Substitutions in a minibinder against a DsbD domain-containing protein

The target is a protein-disulfide reductase DsbD domain-containing protein from unclassified Paraflavitalea.

Target sequence: MRSYFLLLLVTIGFSTLQAQDKAVNWTANARKIDNKTYEVRIVAEIGNNWHLYSQNAGPDMPAPTVISFNRNPLVLVNGKPKEVGKLITKKEAALDAVVNYYEQRVEFVQVVKLKGKVKTNFTGKVEYTVCNNTRCLPPADYDFTVNIGG

Starting binder sequence: DKAKEIIKALKKLASMFEEYLNYARELRRRRRSRDDDDDEDDRRIERVARMLRRFRRMMEKIKKKLKKAAA

Structure prediction before any mutation:
Amino acid sequence: MRSYFLLLLVTIGFSTLQAQDKAVNWTANARKIDNKTYEVRIVAEIGNNWHLYSQNAGPDMPAPTVISFNRNPLVLVNGKPKEVGKLITKKEAALDAVVNYYEQRVEFVQVVKLKGKVKTNFTGKVEYTVCNNTRCLPPADYDFTVNIGG
Amino acid sequence: DKAKEIIKALKKLASMFEEYLNYARELRRRRRSRDDDDDEDDRRIERVARMLRRFRRMMEKIKKKLKKAAA
Repeated sequence: MRSYFLLLLVTIGFSTLQAQDKAVNWTANARKIDNKTYEVRIVAEIGNNWHLYSQNAGPDMPAPTVISFNRNPLVLVNGKPKEVGKLITKKEAALDAVVNYYEQRVEFVQVVKLKGKVKTNFTGKVEYTVCNNTRCLPPADYDFTVNIGG
Repeated sequence: DKAKEIIKALKKLASMFEEYLNYARELRRRRRSRDDDDDEDDRRIERVARMLRRFRRMMEKIKKKLKKAAA
């Protein structure tokens, strides 16, 4: 009787306690929409109970999202990114202020034109602040790189 | 109660102010440690300074509202 009991002594490593609640997760992509025209889409997935301020956060709101693009002589950028999402406009009576922000998800959409039949990187930075009902996290940057052209 | 609402708003605004104050100090520290001229860094530092001035004005306004509500 040849019975090898393969006792898998699975030492299950207990308890990798990696409890990090991310207030926001950023991604970026690009797609071709015309011969030389690309759509750059910068996406914020916003954690429950957190909110992210609009680029136009309100006349007295001090912490808008700021999006900047690095210079690239091969790329024409016109205007500011459009916001795609459920904008929340709230009157904060205690502040005598109107604030504009997003929950759950928002996309920042920039159309760019490539100056030739080339491949290049389009890069930039999102400077942002997220808050819940009681506090705000430190301002942070999201640096993005997308490829366009070809 | 209006005083409680004002205190909540002031606490959140103070939280945001403290975070941006620390951020401004970090930006200036990084700028001083660089040899080259960087116009984007200088523009960000100035923008954050303007934001901090707005924060102070908002906090002063809210403090006045709180004093009136407590009187």

All structures and binding changes here are computational predictions, not experimental observations.

1. The binder takes Ile6Tyr and Met58Phe. Ile6 grazes target Ala94, and Met58 rests against target Pro62 and Leu95. Judged against the parent sequence, the pair confers no appreciable change in predicted binding. Tyr6 settles against Ala94, and Phe58 additionally reaches target Asp60 and Met61. Both rings seem to fit without paying off, and neither is kept.

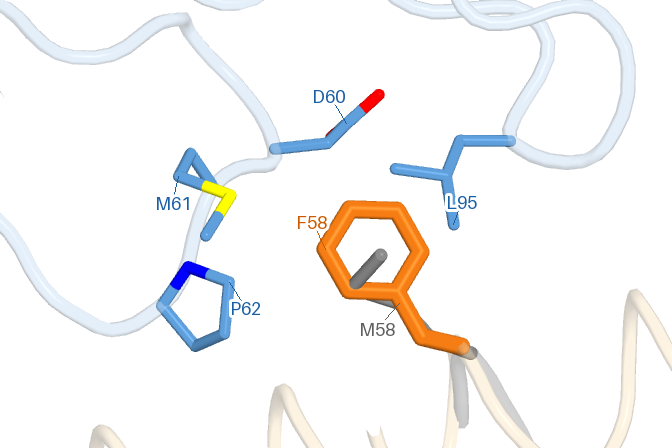
Met58Phe beside target Asp60, Met61, Pro62 and Leu95, with the old side chain gray, the new one orange and target residues blue. The close-ups each come from a single predicted structure, whose polar contacts are dashed; the text goes by what most predictions agree on, which may be fewer bonds.

2. Ile62Leu changes a binder residue lying against target Leu95. After the substitution, predicted affinity is about the same. Leu62 adds target Ala94, while binder Met16 loses target Ala63. Either aliphatic shape appears to suit this nonpolar patch. Ile62 stays.

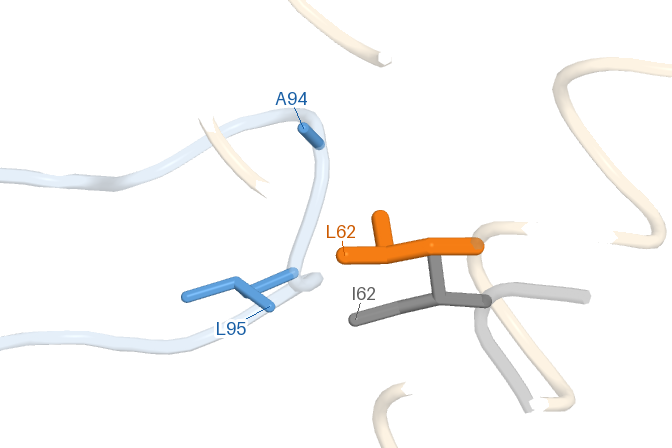
Ile62Leu with target Ala94 and Leu95.

3. Lys12Gly removes a binder side chain that lies along target Cys131 and Thr134 and hydrogen-bonds to His51 and the Asn132 backbone. The substitution reduces predicted affinity and is dropped. Gly12 makes no lasting contact. The likely costs are an uncovered target loop and glycine's poor helix propensity.

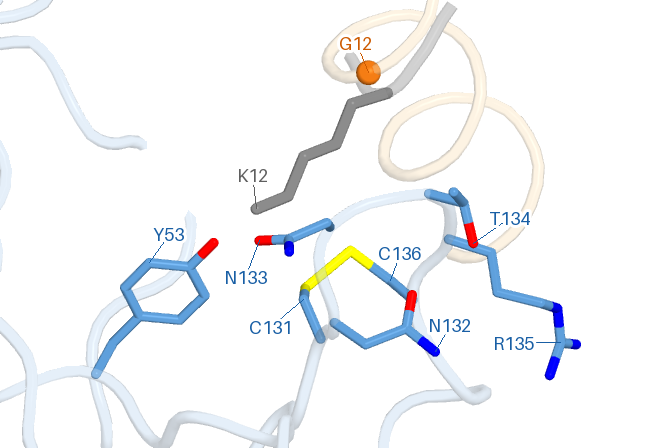
Lys12Gly with target Tyr53 and the stretch from Cys131 to Cys136.

4. This mutant combines Glu5Tyr and Lys65Leu. Binder Glu5 only brushes target Ala94, whereas Lys65 hydrogen-bonds to the target's Ala93 and Ala94 backbone and forms a salt bridge with Asp96. The prediction: a worse binder, not carried forward. Tyr5 hydrogen-bonds to target Glu92, and Leu65 merely touches Ala94. Losing the lysine's polar contacts is a plausible cause, though the substitutions are not separated.

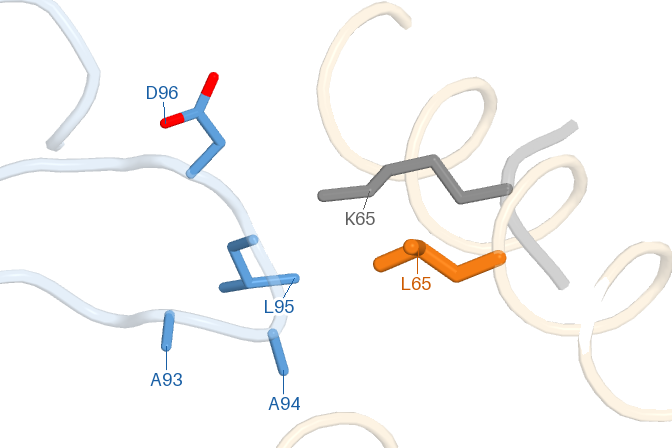
Lys65Leu with target Ala93, Ala94, Leu95 and Asp96.

5. Met16Val and Glu19Tyr enter the binder's first helix. Met16 nestles among target Tyr53, Met61, Ala63 and Cys136, and Glu19 meets Leu137 and Pro138. Relative to the parent sequence, the pair confers greatly diminished predicted binding and is discarded. The pose shifts, leaving Val16 with only Cys136 and Tyr19 against target Pro138 and Pro139. Valine may be too short to fill the methionine's site, but the tyrosine could also contribute.

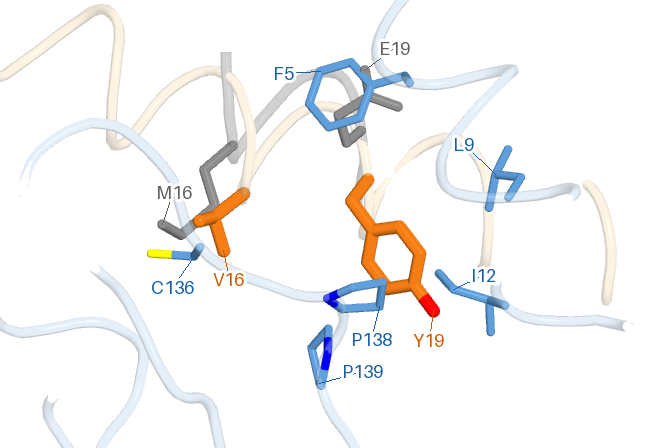
Met16Val and Glu19Tyr, with the old binder laid onto the new pose, and target Phe5, Leu9, Ile12, Cys136, Pro138 and Pro139.

6. The next substitutions are Tyr20Lys and Arg44Glu. Binder Tyr20 covers target Ala63, Thr129 and Pro139 and hydrogen-bonds to Thr129. Binder Arg44 sits near target Lys125 and forms salt bridges with Glu127 and Asp141. After both changes, predicted affinity is far lower, and the parent sequence stands. No reliable complex is modelled. Either change could be responsible, since one replaces a well-seated ring with a charge and the other puts an acid where acids would face it.

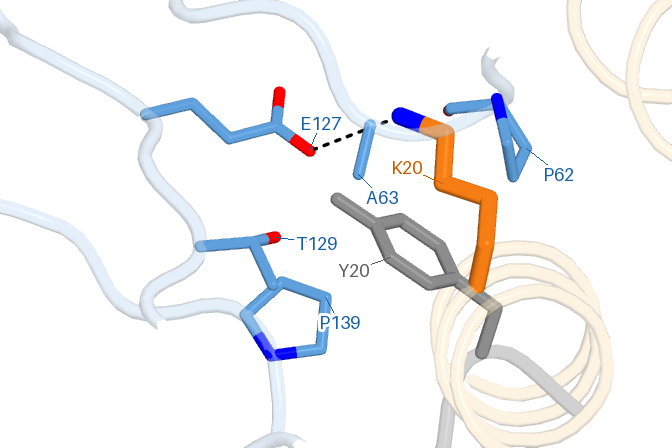
Tyr20Lys with target Pro62, Ala63, Glu127, Thr129 and Pro139.

7. Ser15Gln lengthens a binder residue that touches target Arg135 and hydrogen-bonds to the Cys136 backbone. The substitution enhances predicted affinity, and this mutant becomes the parent sequence. Gln15 retains both interactions and also lies against Cys136. Binder Lys12 gives up its bond to target His51 but gains Asn133 and Arg135. The longer polar side chain probably seats this loop more fully.

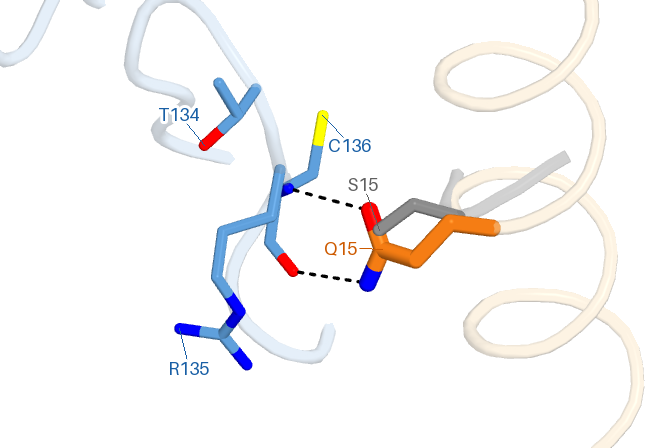
Ser15Gln with target Thr134, Arg135 and Cys136.

8. Met16His is paired with Lys61Arg. Binder Met16 now contacts target Tyr53, Met61 and Cys136, while binder Lys61 hardly reaches target Asp60. The expected result: a much worse binder, which is set aside. The mutant has no dependable pose. A rigid, polar histidine in a largely nonpolar site is the likelier problem, though this pair cannot establish that.

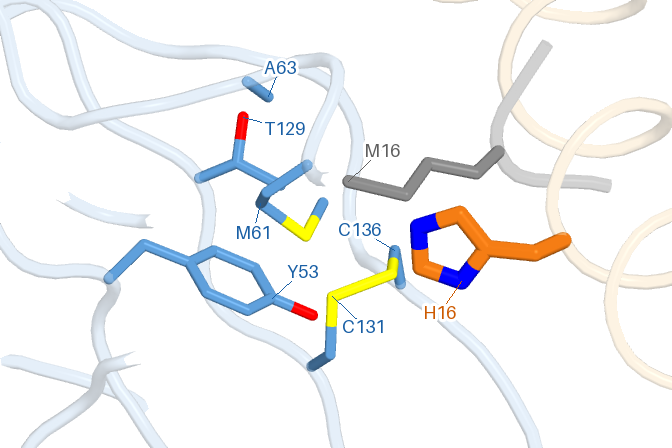
Met16His with target Tyr53, Met61, Ala63, Thr129, Cys131 and Cys136.

9. Glu40Lys reverses the charge of a binder residue that skims target Ser68. Compared with the parent sequence, it confers essentially no change in modelled binding. Lys40 hydrogen-bonds to target Asn70, but such a peripheral bond probably offers little over contact with water. Glu40 is retained.

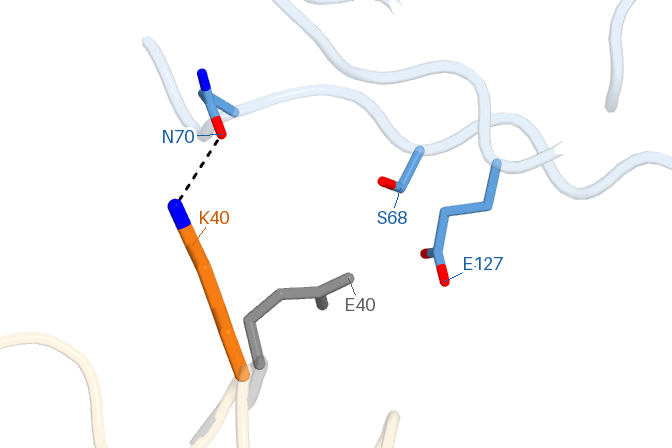
Glu40Lys with target Ser68, Asn70 and Glu127.

10. Ile6Met alters a binder residue that now rests on target Ala94. With methionine in place, computed affinity is about the same. Met6 touches the same alanine, while binder Met16 loses target Tyr53 and binder Lys65 loses its bond to target Ala93. Position 6 seems to tolerate varied bulky side chains, and Ile6 remains.

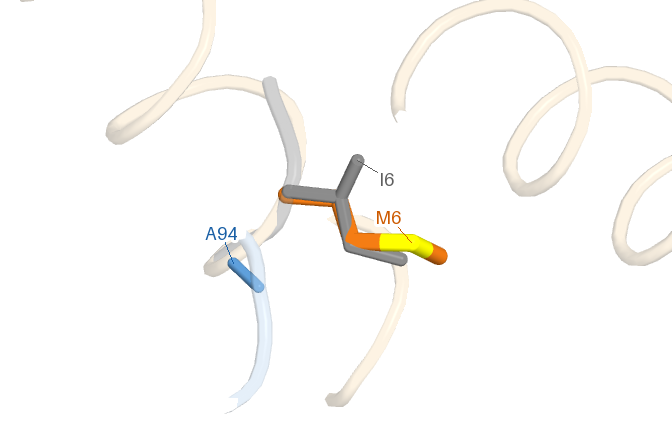
Ile6Met with target Ala94.

11. The binder receives Tyr20Gln and Met51Asn. Tyr20 contacts target Ala63, Thr129 and Pro139, with a hydrogen bond to Thr129, and Met51 also meets Ala63. Together the substitutions reduce predicted affinity, so the parent sequence is unchanged. Gln20 scarcely reaches the ring's former partners, while Asn51 touches target Pro62 and hydrogen-bonds to its backbone. The lost aromatic surface probably outweighs that new bond.

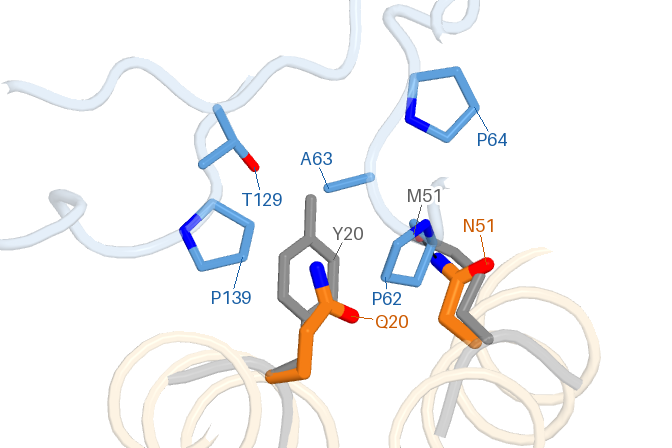
Tyr20Gln and Met51Asn with target Pro62, Ala63, Pro64, Thr129 and Pro139.

12. Glu19Gln neutralizes a binder residue lying against target Pro138. The prediction: no real change in binding, and Glu19 stays. Gln19 keeps Pro138 and hydrogen-bonds to the target's Cys136 backbone, but binder Gln15, Met16 and Tyr20 each lose some contact. Gains and losses may cancel, and the charge appears dispensable here.

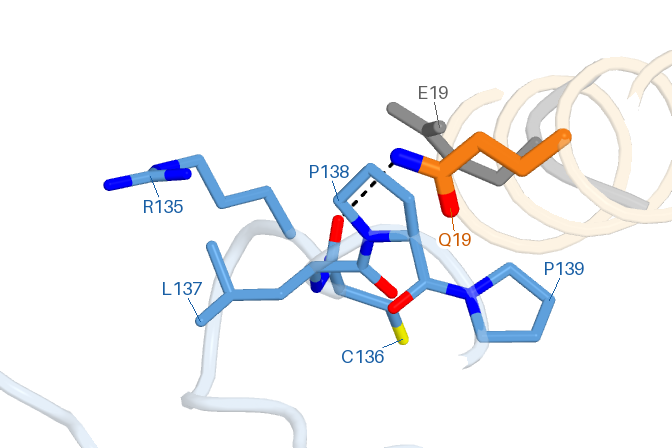
Glu19Gln with the target stretch from Arg135 to Pro139.

13. Tyr20Gln returns, this time with Tyr23His. Binder Tyr20 spans target Ala63, Thr129 and Pro139, while binder Tyr23 shares Pro139 and hydrogen-bonds to target Glu127. Judged against the parent sequence, the pair confers sharply diminished predicted binding and is not kept. No pose can be assigned with confidence. The fall exceeds that in mutant 11, suggesting that the tyrosines jointly hold the surface around Pro139, as aromatic rings often do with proline.

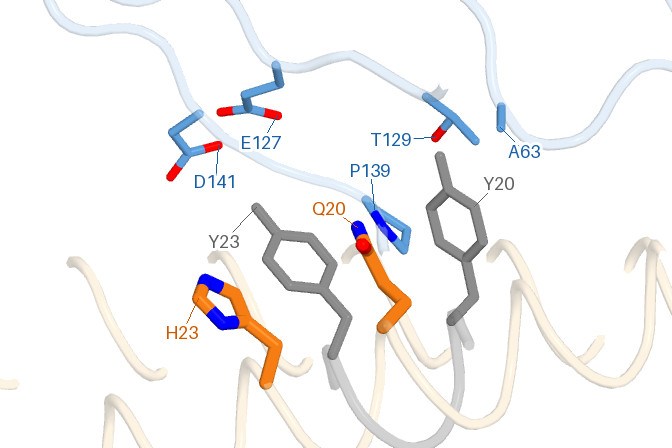
Tyr20Gln and Tyr23His with target Ala63, Glu127, Thr129, Pro139 and Asp141.

14. This mutant carries Lys12Thr and Glu19Trp. Binder Lys12 runs along the target loop from Cys131 to Arg135, bonding to the Asn132 backbone, and binder Glu19 touches target Pro138. After these substitutions, predicted affinity is lower, and both are dropped. Trp19 spreads over target Cys136 through Pro139, but Thr12 only grazes Cys136 and binder Gln15 loses its hold on the loop. Threonine may be too short, or the tryptophan may displace Gln15.

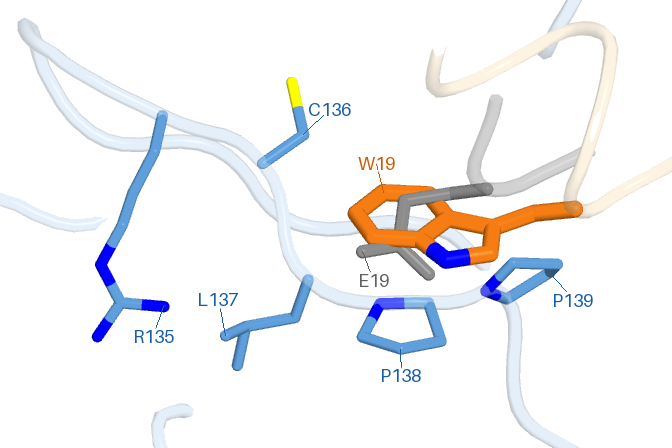
Glu19Trp with target Arg135, Cys136, Leu137, Pro138 and Pro139.

15. Lys12Phe comes with Gln15Asn. Binder Lys12 lines that same target loop, and Gln15 contacts target Arg135 and Cys136, bonding to the latter's backbone. The substitutions are roughly neutral for predicted affinity and are not adopted. Phe12 loses the Asn132 bond but covers the loop through Cys136, and Asn15 keeps Arg135 and the backbone bond. Alongside the glycine and threonine results, this suggests that position 12 needs bulk more than charge.

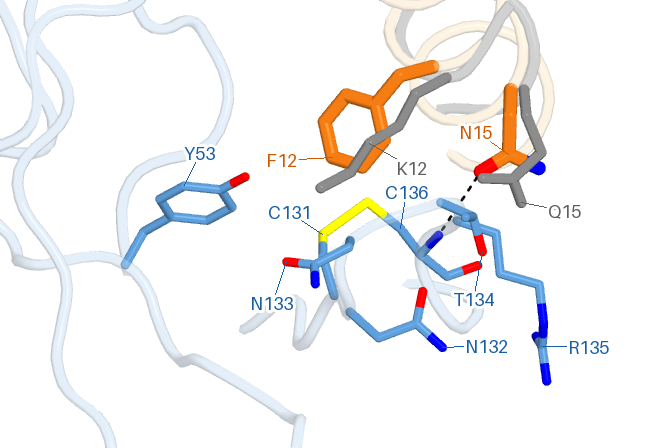
Lys12Phe and Gln15Asn with target Tyr53 and Cys131 through Cys136.

16. Gln15Trp and Arg44Tyr introduce aromatic rings. Binder Gln15 holds target Arg135 and Cys136, and binder Arg44 lies against target Lys125 and pairs with Glu127 and Asp141. The computed outcome: a far worse binder, leaving the parent sequence in place. The complex is too uncertain to interpret. Tryptophan may crowd the loop, and tyrosine cannot form salt bridges, but their effects cannot be told apart.

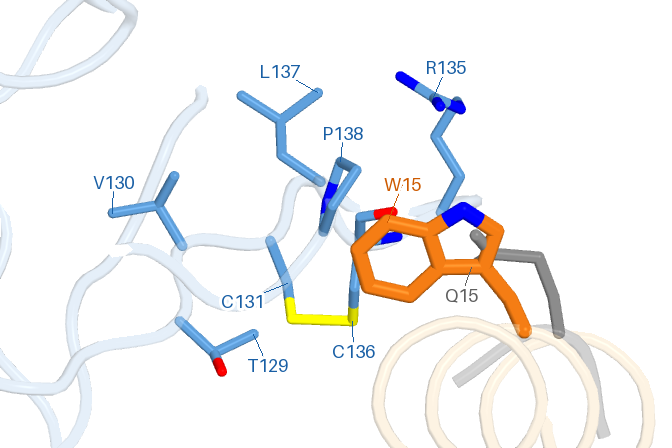
Gln15Trp, with the mutant laid onto the parent's pose, and target Thr129 to Cys131 and Arg135 to Pro138.

17. Met58Leu, Lys61Arg and Ile62Val all lie on the binder's second helix. Met58 contacts target Pro62 and Leu95, Lys61 brushes target Asp60, and Ile62 meets Leu95. Against the parent sequence, the set confers improved predicted binding, and all of it is carried forward. Arg61 forms a salt bridge with Asp60 and hydrogen-bonds to the Leu95 and Asp96 backbone. Val62 keeps Leu95, while Leu58 makes only glancing contacts. Arginine's capacity to bond in several directions may explain the gain, though no substitution is isolated. Its presence here also points toward His16 as the trouble in mutant 8.

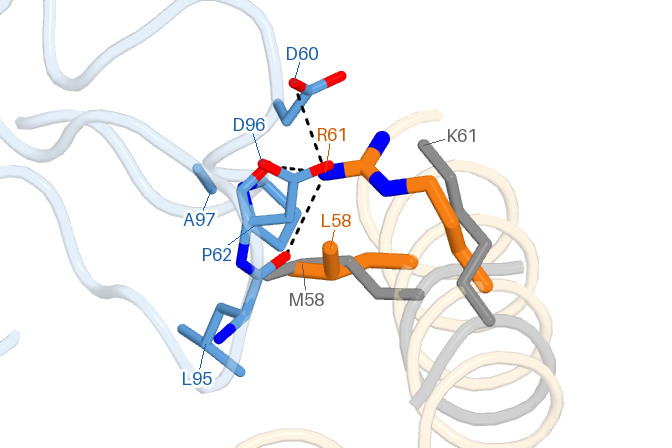
Met58Leu and Lys61Arg with target Asp60, Pro62, Leu95, Asp96 and Ala97.

18. Met51Asn is combined with Phe55Ile. Binder Met51 now only skims target Pro62, Pro64 and Val66, and binder Phe55 rests on Pro62 and Ala63. After the pair, predicted affinity is higher, and the mutant becomes the parent sequence. Asn51 hydrogen-bonds to the Ala63 backbone, and Ile55 keeps Pro62. Binder Met16 trades target Tyr53 for Pro62, and binder Glu19 gains a salt bridge with target Arg135. Smaller side chains may let the helices settle against the target, though credit belongs to the pair. This fits Gln20 being the liability in mutant 11.

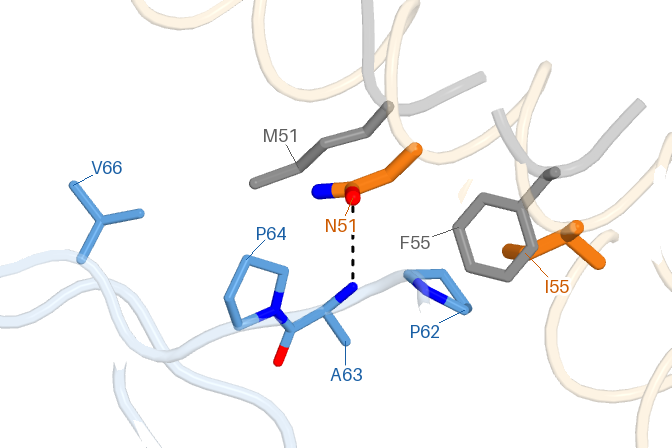
Met51Asn and Phe55Ile with target Pro62, Ala63, Pro64 and Val66.

The best design overall is mutant 18, carrying Ser15Gln, Met51Asn, Phe55Ile, Met58Leu, Lys61Arg and Ile62Val. Its modelled interface is confident, and it is predicted to bind far better than the starting design.

Final binder sequence: DKAKEIIKALKKLAQMFEEYLNYARELRRRRRSRDDDDDEDDRRIERVARNLRRIRRLMERVKKKLKKAAA

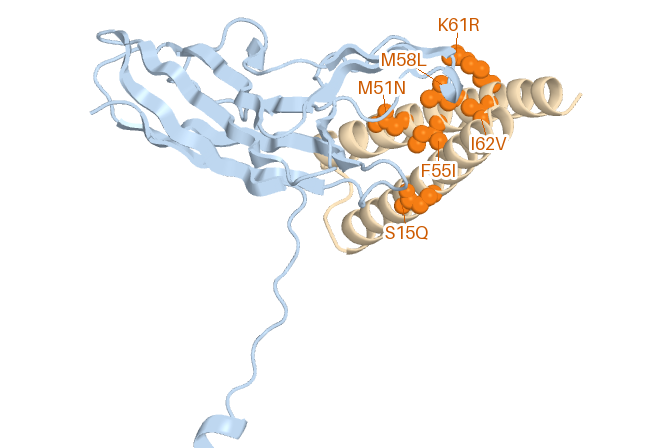
The whole final complex, with the target pale blue, the binder pale orange and side chains that differ from the start as orange spheres.

On the binder's first helix, the predictions favor a large side chain at 12 and a polar one at 15, such as glutamine, to hold the target loop from Cys131 to Cys136. They also favor a long, nonpolar methionine at 16 against target Cys136, and tyrosines at 20 and 23 over target Pro139.

On the second helix, they favor arginine at 44 facing target Glu127 and Asp141, with the untested binder Arg47 also pairing with Glu127. Compact aliphatic residues at 55, 58 and 62 suit target Pro62 and Leu95, while binder Asn51, Arg61 and Lys65 supply hydrogen bonds to the target backbone.

The predictions disfavor small residues at 12, short or polar ones at 16, and losing the ring at 20 or the positive charge at 44 or 65. Mutants with large aromatics at 15 or 19 also fare poorly. Except for Lys12Gly, these warnings rest on paired substitutions and are tentative. The changes tried at peripheral positions 6 and 40 add little to predicted binding.